# A nanobody against CheW from Thiofilum

A tryptophan sits in a loop just beyond two closely spaced prolines in the target, the chemotaxis protein CheW from Thiofilum. The sequence used may cover only one domain.

Target: MSVETASANVVSSTTPLTQFYYQVGTHALLLEPDTLAEVLMQVSHSPLPFPPNWCKGLVAVRGDFYPLVDMHYILYGQTSTLQNPKLLWLKPAHSSAIVITCDSYPKALKFDNSPTPSTHDAPLPSWIHGVIHYNDKTLLLADHQTLIQRLMQATHL

Starting nanobody: QVQLVESGGGSVQAGGSLRLSCAASGKTSDIGAMGWFRQAPGKEREGVAALNSFGPNTYYADSVKGRFTVSLDNAKNTVYLQMNSLKPEDTALYYCAASTTAGAEWFYKPTAPYWGQGTQVTVSA

Folding the sequences together gives this model.
């Protein structure tokens, strides 16, 4: 099993900083600076009995088990049809970790200037607290701690 | 259980506007999607507008696109339907609905476990 870790860095908006985003369909989600992220290579998942609709099973990472979250289901309400989804282990500072599916490996963005907040016409779920534009890319500002809290509260596990 | 209470229906002339509200109470953490359906006399109930409470996507019937807007106030667990440029054919009993699944299919093939009692919208020519 191969693991690649993305580092969270500088929170100051007055200096250039590198953040990472991941893609799910047409949405790009910006990782919080204080959330640890690791790319998981060639892992399998084990089925759960009676899983929540968002859950594709459990993934073993270094001897611990984590729920596998179907991010297409989360964002679009439809189970993913990706043949080769990428798996990303996410650990927010103050919550349990999860593993998510996404379309491609995370990509770096360097913010040479401050990105601008955008007004979003459609309502945003509570775990997405804004939209920004940077270059030709629209990025959803994710709060994965809130997402995890909502997923655990929405289940009867 | 989840209880849904609609309000904001009424009578309006064609071209007018109305805003429907649906307050959810009870175990609202179970809700994955909320939306609006309508039923005119002699017709089947149809989806009007809905949103996924986990994602940023919304769904609309073709007949209302550009005129109706669905929105959500997470703090109040309240979904709204802003109806503009109303037409006589929009006359119907409007129902709030909520589903424990976030799938788009509940909008087109109803699987919502929770329904409101409905609020009448009447649009006169």
């Amino acid at each position: 099993m191969s693991v690649e870790t993305a580092s969270a860095n500088v929170v100051s908006s007055t200096t250039p900083l590198t953040q990472f985003y991941y893609q799910v369909g047409t949405h790009a989600l910006l990782l919080e600076p204080d959330t640890l992220a690791e790319v998981l290579m060639q892992v399998s998942h084990s089925p759960l009995p009676f899983p929540p609709n968002w859950c594709k099973g459990l993934v073993a990472v270094r001897g611990d088990f984590y729920p596998l979250v179907d991010m297409h289901y989360i964002l679009y309400g439809q189970t993913s049809t990706l043949q080769n989804p990428k798996l990303l282990w996410l650990k927010p500072a103050h919550s349990s970790a999860i593993v998510i599916t996404c379309d491609s490996y995370p990509k770096a963005l360097k913010f040479d200037n401050s990105p601008t907040p955008s007004t979003h016409d459609a309502p945003l779920p509570s775990w997405i607290h804004g939209v920004i534009h940077y270059n030709d890319k629209t990025l959803l500002l994710a709060d994965h701690q809130t997402l995890i809290q909502r997923l655990m509260q929405a289940t009867h596990l | 259980q989840v209880q849904l209470v609609e309000s904001g229906g009424g009578s309006v002339q064609a071209g007018g506007s109305l805003r429907l509200s649906c307050a959810a109470s009870g175990k609202t953490s179970d809700i994955g999607a909320m939306g609006w359906f309508r039923q005119a006399p002699g017709k089947e109930r149809e989806g009007v507008a809905a949103l996924n409470s986990f994602g940023p996507n919304t769904y609309y019937a073709d007949s209302v696109k550009g005129r109706f807007t669905v929105s959500l106030d997470n703090a109040k667990n309240t979904v709204y339907l802003q109806m503009n440029s109303l037409k006589p054919e929009d006359t119907a009993l409007y129902y709030c609905a909520a589903s424990t699944t976030a799938g788009a299919e509940w909008f087109y093939k109803p699987t919502a476990p929770y329904w409101g009692q409905g609020t009448q919208v009447t649009v006169s020519a």

All structures and changes in binding described here come from computation, not measurement. Residues are numbered sequentially along each chain, without an antibody scheme. Mutations are always in the binder, and each mutant is built on and compared with the current lead, initially the starting nanobody, which has no reliable docked position.

## CDR2 and the neighboring loops

Leu51→Ser + Asn52→Ser, in CDR2, is predicted to be deleterious. Both side chains become small and polar, but neither design docks convincingly, so contacts offer no explanation.

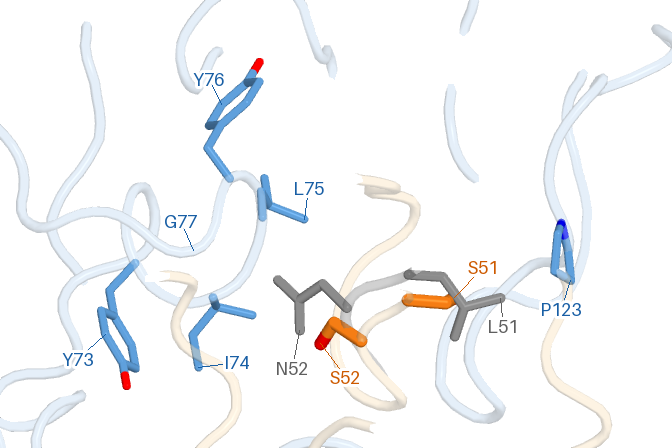
Leu51→Ser + Asn52→Ser with target Tyr73 to Gly77 and Pro123; close-ups show old side chains in gray, new ones in orange and target residues in blue. Only one of the repeated predictions is pictured each time, with dashes for its possible hydrogen bonds; the text follows the consensus of the predictions, so the two can differ.

For Phe54→Asn + Gly55→Asn + Tyr59→Leu, also in CDR2, the prediction is deleterious. Two aromatic rings and a flexible glycine are gone, and the placement stays uncertain.

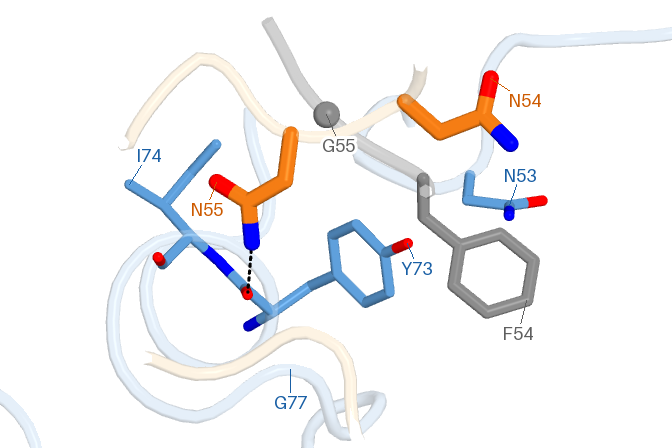
Phe54→Asn + Gly55→Asn with target Asn53, Tyr73, Ile74 and Gly77, the old binder overlaid on the new pose.

Gly55→Glu + Ala102→Asp is predicted to be deleterious too. It adds negative charge to CDR2 and CDR3 without producing a credible complex.

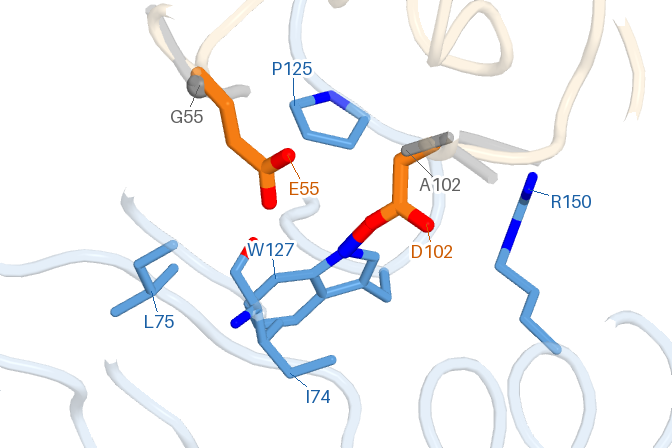
Gly55→Glu + Ala102→Asp with target Ile74, Leu75, Trp127 and Arg150, the old binder overlaid on the new pose.

A deleterious effect is predicted for Phe54→Val + Tyr59→Phe. Removing a ring and a hydroxyl from CDR2 leaves the docking unresolved.

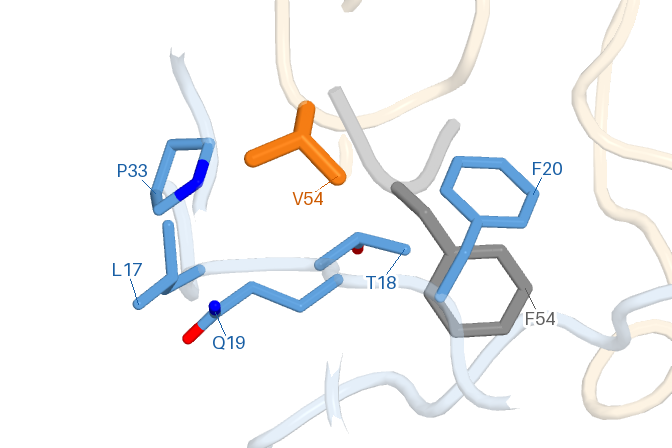
Phe54→Val with target Leu17 to Phe20 and Pro33, the old binder overlaid on the new pose.

Phe54→Ile + Pro56→Asn is likewise predicted to be deleterious. Losing proline should loosen CDR2, but again there are no trustworthy contacts to interpret.

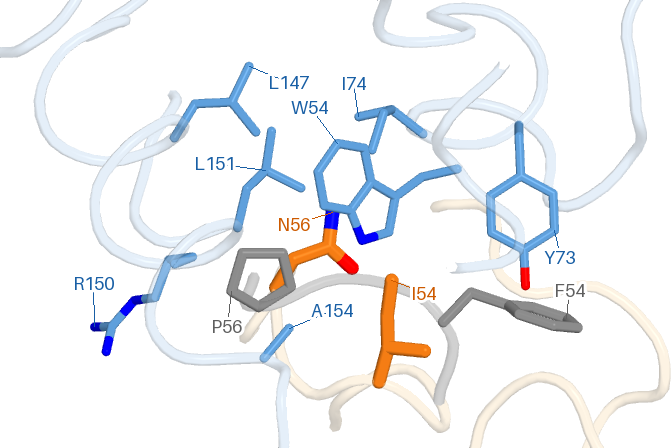
Phe54→Ile + Pro56→Asn with target Trp54, Ile74, Leu147 and Arg150, the old binder overlaid on the new pose.

Ser29→Phe + Phe54→Leu + Pro56→Phe is predicted to be strongly beneficial and becomes the current lead. A defined complex now appears. The binder's Phe56 nestles among target His27, Leu75, Pro125, Ile128 and Leu140, and forms a backbone-to-backbone hydrogen bond with Leu75. This largely nonpolar pocket suits an aromatic ring, and unlike proline, phenylalanine has a backbone NH to offer.

The binder's Leu54 rests against target Trp127 and Arg150, with its backbone hydrogen-bonded to Trp127, while Phe29 in CDR1 lies on the target's helical Gln153. This mutant alone cannot divide the credit among the three.

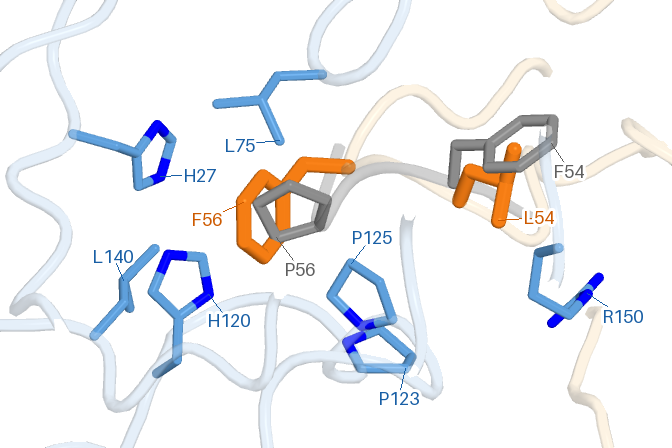
Phe54→Leu + Pro56→Phe with target His27, Leu75, Pro125, Leu140 and Arg150.

Ser53→Ile, in CDR2, is predicted to be beneficial and is carried forward. Both side chains only graze target Pro125, Ser126 and Arg150, but the binder's Asn57 gains a hydrogen bond to the backbone of target Gly77. The effect may be indirect, with branched isoleucine steadying the loop.

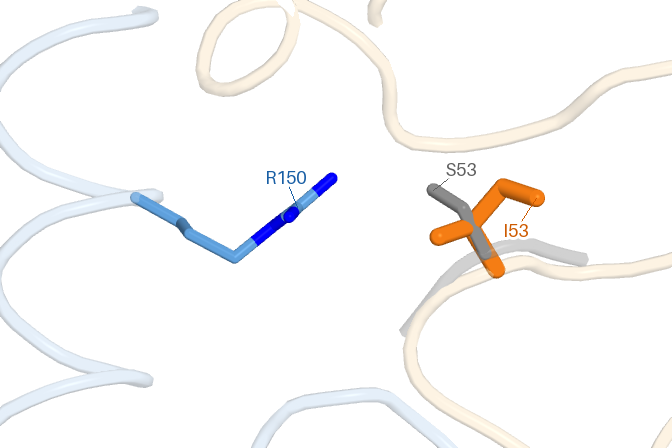
Ser53→Ile with target Arg150.

## The surface around target Trp54 and Tyr73

Gly32→Phe + Gly103→Asp is predicted to be beneficial, and both mutations join the current lead. In CDR1, where glycine made no lasting contact, Phe32 reaches target Trp54 and Leu151. In CDR3, Asp103 gives up glycine's backbone hydrogen bond to target Tyr73 and only brushes Tyr73 and Gly77. The binder's Asn52, Asn57 and Glu105 also lose hydrogen bonds. Burying the new ring plausibly outweighs these losses, though neither mutation is tested alone.

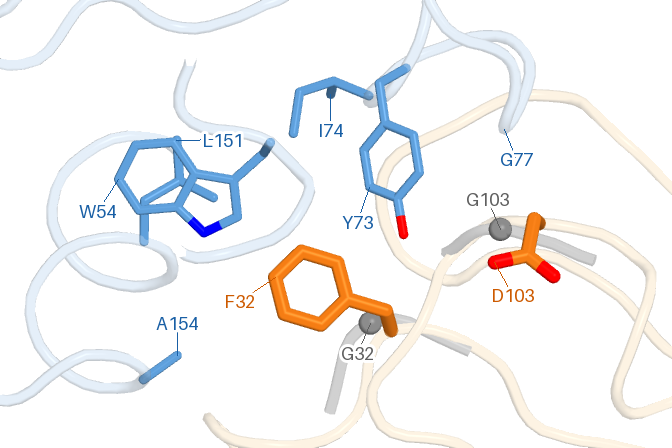
Gly32→Phe + Gly103→Asp with target Trp54, Tyr73, Gly77 and Leu151.

The prediction for Phe32→Val + Asp103→Leu is deleterious. Leu103 settles against target Tyr73 and Ile74 and restores the backbone bond to Tyr73, but Val32 loses hold of target Trp54 and Leu151. Among other shifts, the binder's Ala102 lets go of target Tyr73, and Thr28 of target Arg150. Valine may be too short to replace the ring.

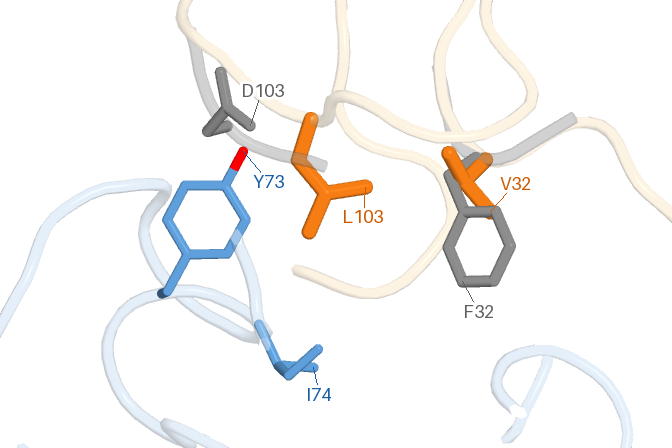
Phe32→Val + Asp103→Leu with target Tyr73 and Ile74, the old binder overlaid on the new pose.

## Target Arg150 and the stretch from Ile74 to Gly77

Ile31→Ala + Leu54→Val is predicted to be neutral and is not kept. The binder's positions 31 and 54 retain their hydrogen bonds to target Arg150 and Trp127, respectively, presumably because backbone bonds can survive a change of side chain. Val54 now leans on target Ile74, and the binder's Asp30 replaces Phe29 against target Gln153.

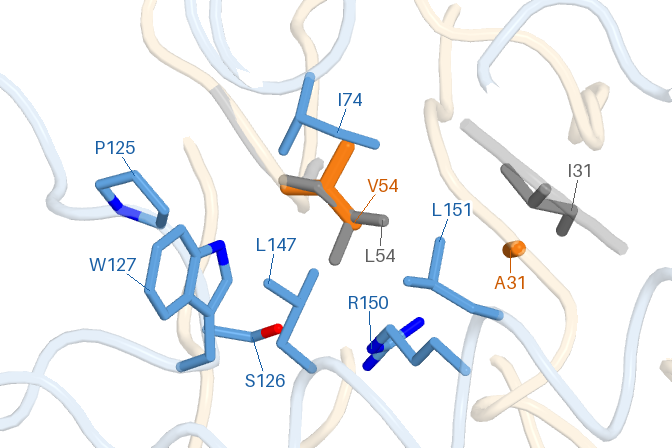
Ile31→Ala + Leu54→Val with target Ile74, Trp127 and Arg150.

Phe32→Ile + Asn52→Leu is predicted to be deleterious. Leu52 makes firmer contact with target Tyr76 than asparagine did, but Ile32 leaves target Trp54 and Leu151 and merely skims Tyr73. As with valine, a branched aliphatic side chain seems a poor substitute for the ring.

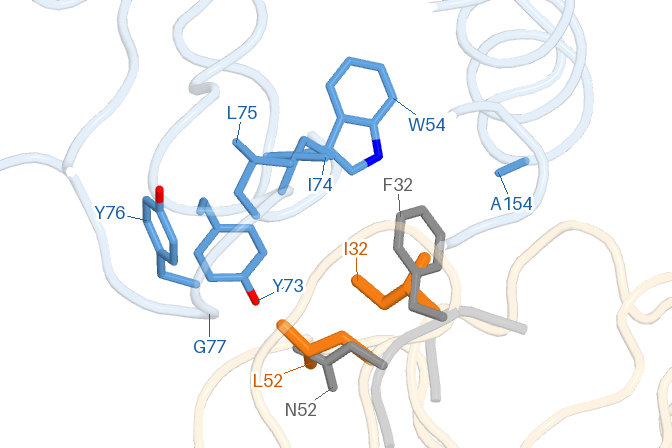
Phe32→Ile + Asn52→Leu with target Trp54, Tyr73 and Tyr76.

With Phe29→Val + Asn57→His, the predicted effect is deleterious. Val29 still meets target Gln153 and adds side-chain contact and a backbone hydrogen bond with Arg150. The binder's Asn57, however, lay against target Tyr76 and hydrogen-bonded to its backbone, whereas His57 only glances off target Leu75. Losing that well-placed amide is the likelier cost.

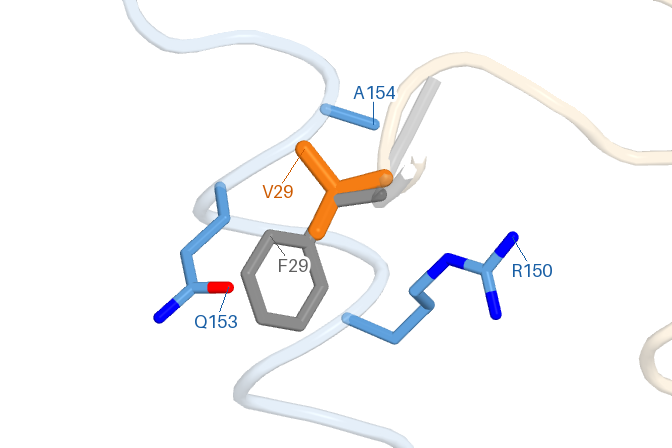
Phe29→Val with target Arg150, Gln153 and Ala154.

## The His27 pocket and its surroundings

Phe56→Thr is predicted to be strongly deleterious. The ring's contacts with target His27, Leu75, Pro125 and Leu140 give way to a complex that can no longer be placed reliably. Since this is a single mutation, it points to Phe56 as an anchor, in a pocket that small, polar threonine probably cannot fill.

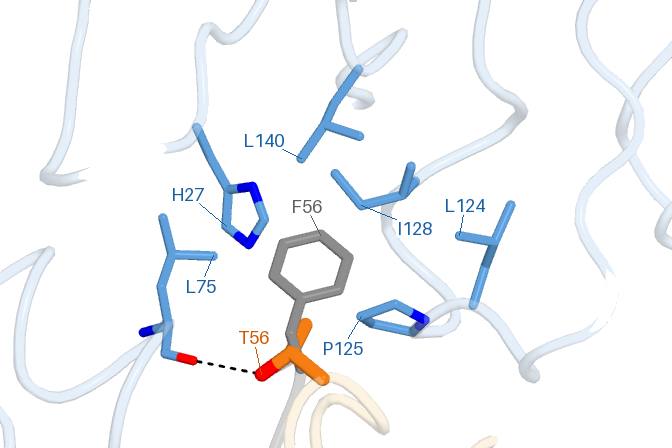
Phe56→Thr with target His27, Leu75, Pro125 and Leu140.

A strongly deleterious effect is predicted for Ile31→Leu + Asn52→Tyr + Asp103→Thr. Leu31 keeps the backbone bond to target Arg150, Thr103 remains peripheral, and Tyr52 presses against target Gly77, which asparagine only grazed. Tyrosine may be too bulky here, but the contacts do not explain so large a drop.

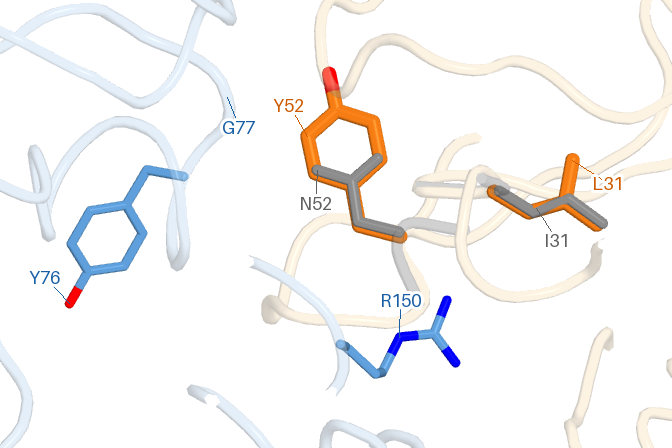
Ile31→Leu + Asn52→Tyr with target Tyr76, Gly77 and Arg150.

Leu54→Phe, which restores the starting residue, is predicted to be neutral and is not adopted. The backbone bond to target Trp127 and the contact with Arg150 persist, while the side chain trades Trp127 for Leu147. This position appears to accept several hydrophobic shapes, so the earlier large gain probably owed little to Leu54.

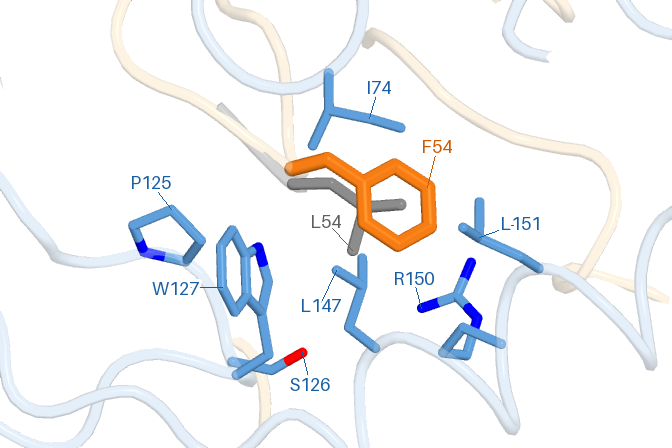
Leu54→Phe with target Trp127, Leu147 and Arg150.

Ile31→Leu + Asn52→Leu is predicted to be beneficial and becomes the current lead. Position 31 keeps its backbone bond to target Arg150, and Leu52 turns a marginal contact into nonpolar packing against target Tyr76. Each mutation appeared before in a deleterious combination, which suggests that their partners were responsible there: Ile32 in one mutant, Tyr52 or Thr103 in the other.

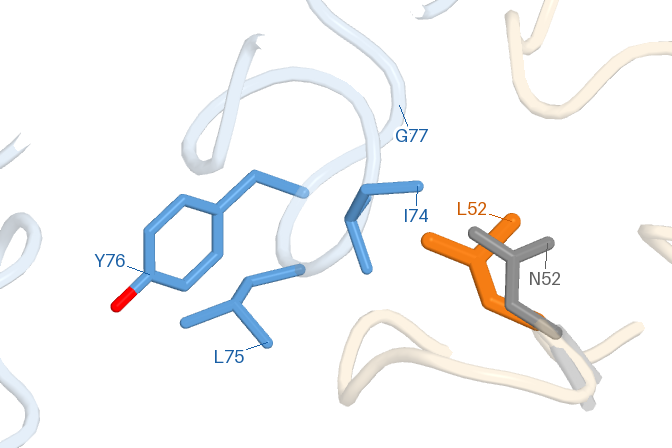
Asn52→Leu with target Ile74, Leu75, Tyr76 and Gly77.

Phe56→Ala + Tyr59→Ser is predicted to be strongly deleterious. Ala56 keeps the backbone bond with target Leu75 and still touches His27 and His120, but loses the packing against Leu75, Pro125 and Leu140. Ser59 drops a faint contact with target Tyr76. The binder's Asn57 also releases Tyr76, and Leu51 leaves target Pro123. In light of the threonine mutant, the emptied pocket is the probable main cause.

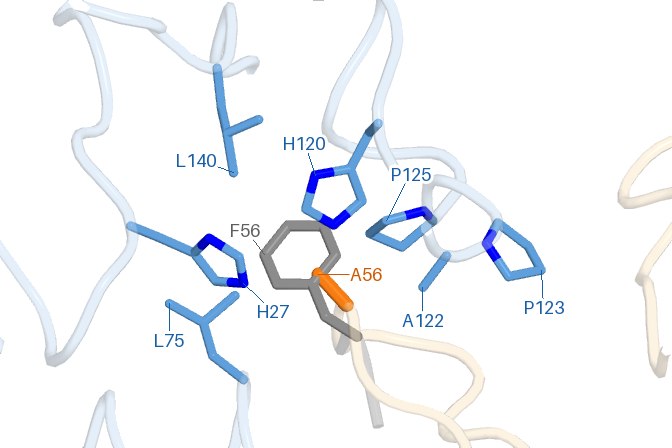
Phe56→Ala with target His27, Leu75, His120, Pro125 and Leu140.

## What the target asks of a binder

The best design overall carries Ser29→Phe + Ile31→Leu + Gly32→Phe + Asn52→Leu + Ser53→Ile + Phe54→Leu + Pro56→Phe + Gly103→Asp. Its interface is modelled with confidence, and it is predicted to bind far better than the starting nanobody.

Final nanobody: QVQLVESGGGSVQAGGSLRLSCAASGKTFDLFAMGWFRQAPGKEREGVAALLILGFNTYYADSVKGRFTVSLDNAKNTVYLQMNSLKPEDTALYYCAASTTADAEWFYKPTAPYWGQGTQVTVSA

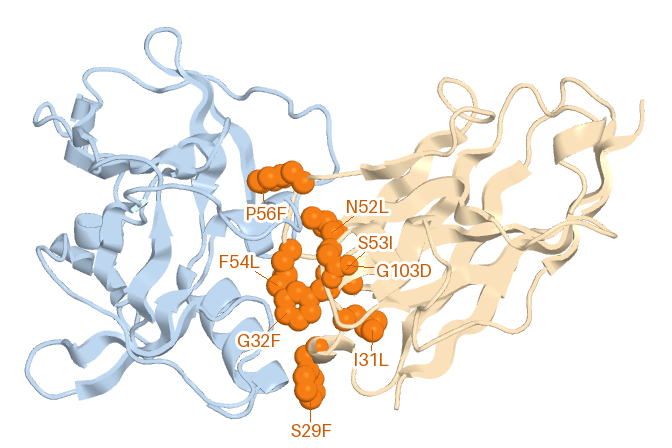
The whole final complex, with the target in pale blue, the binder in pale orange and side chains that differ from the start as orange spheres.

The predictions favor two aromatic anchors on the binder. Phe56, the best supported, fills the pocket of target His27, Leu75, His120, Pro125 and Leu140. Phe32 covers target Trp54, Leu151 and Ala154. Around them, the favored residues are leucine at 52 and asparagine at 57, both against target Tyr76, and isoleucine at 53.

The binder's backbone supplies hydrogen bonds from positions 28, 29 and 31 to target Arg150, from 54 to Trp127, from 56 to Leu75 and from 102 to Tyr73. Positions 31 and 54 appear to tolerate varied nonpolar side chains. The binder's Phe29, Leu51 and framework Asn74 extend the interface to target Gln153, Pro123, and Leu124 and Ser126, respectively.

The predictions argue most clearly against a small side chain at 56. On evidence from combined mutations, they also disfavor valine or isoleucine at 32, histidine at 57 and possibly tyrosine at 52.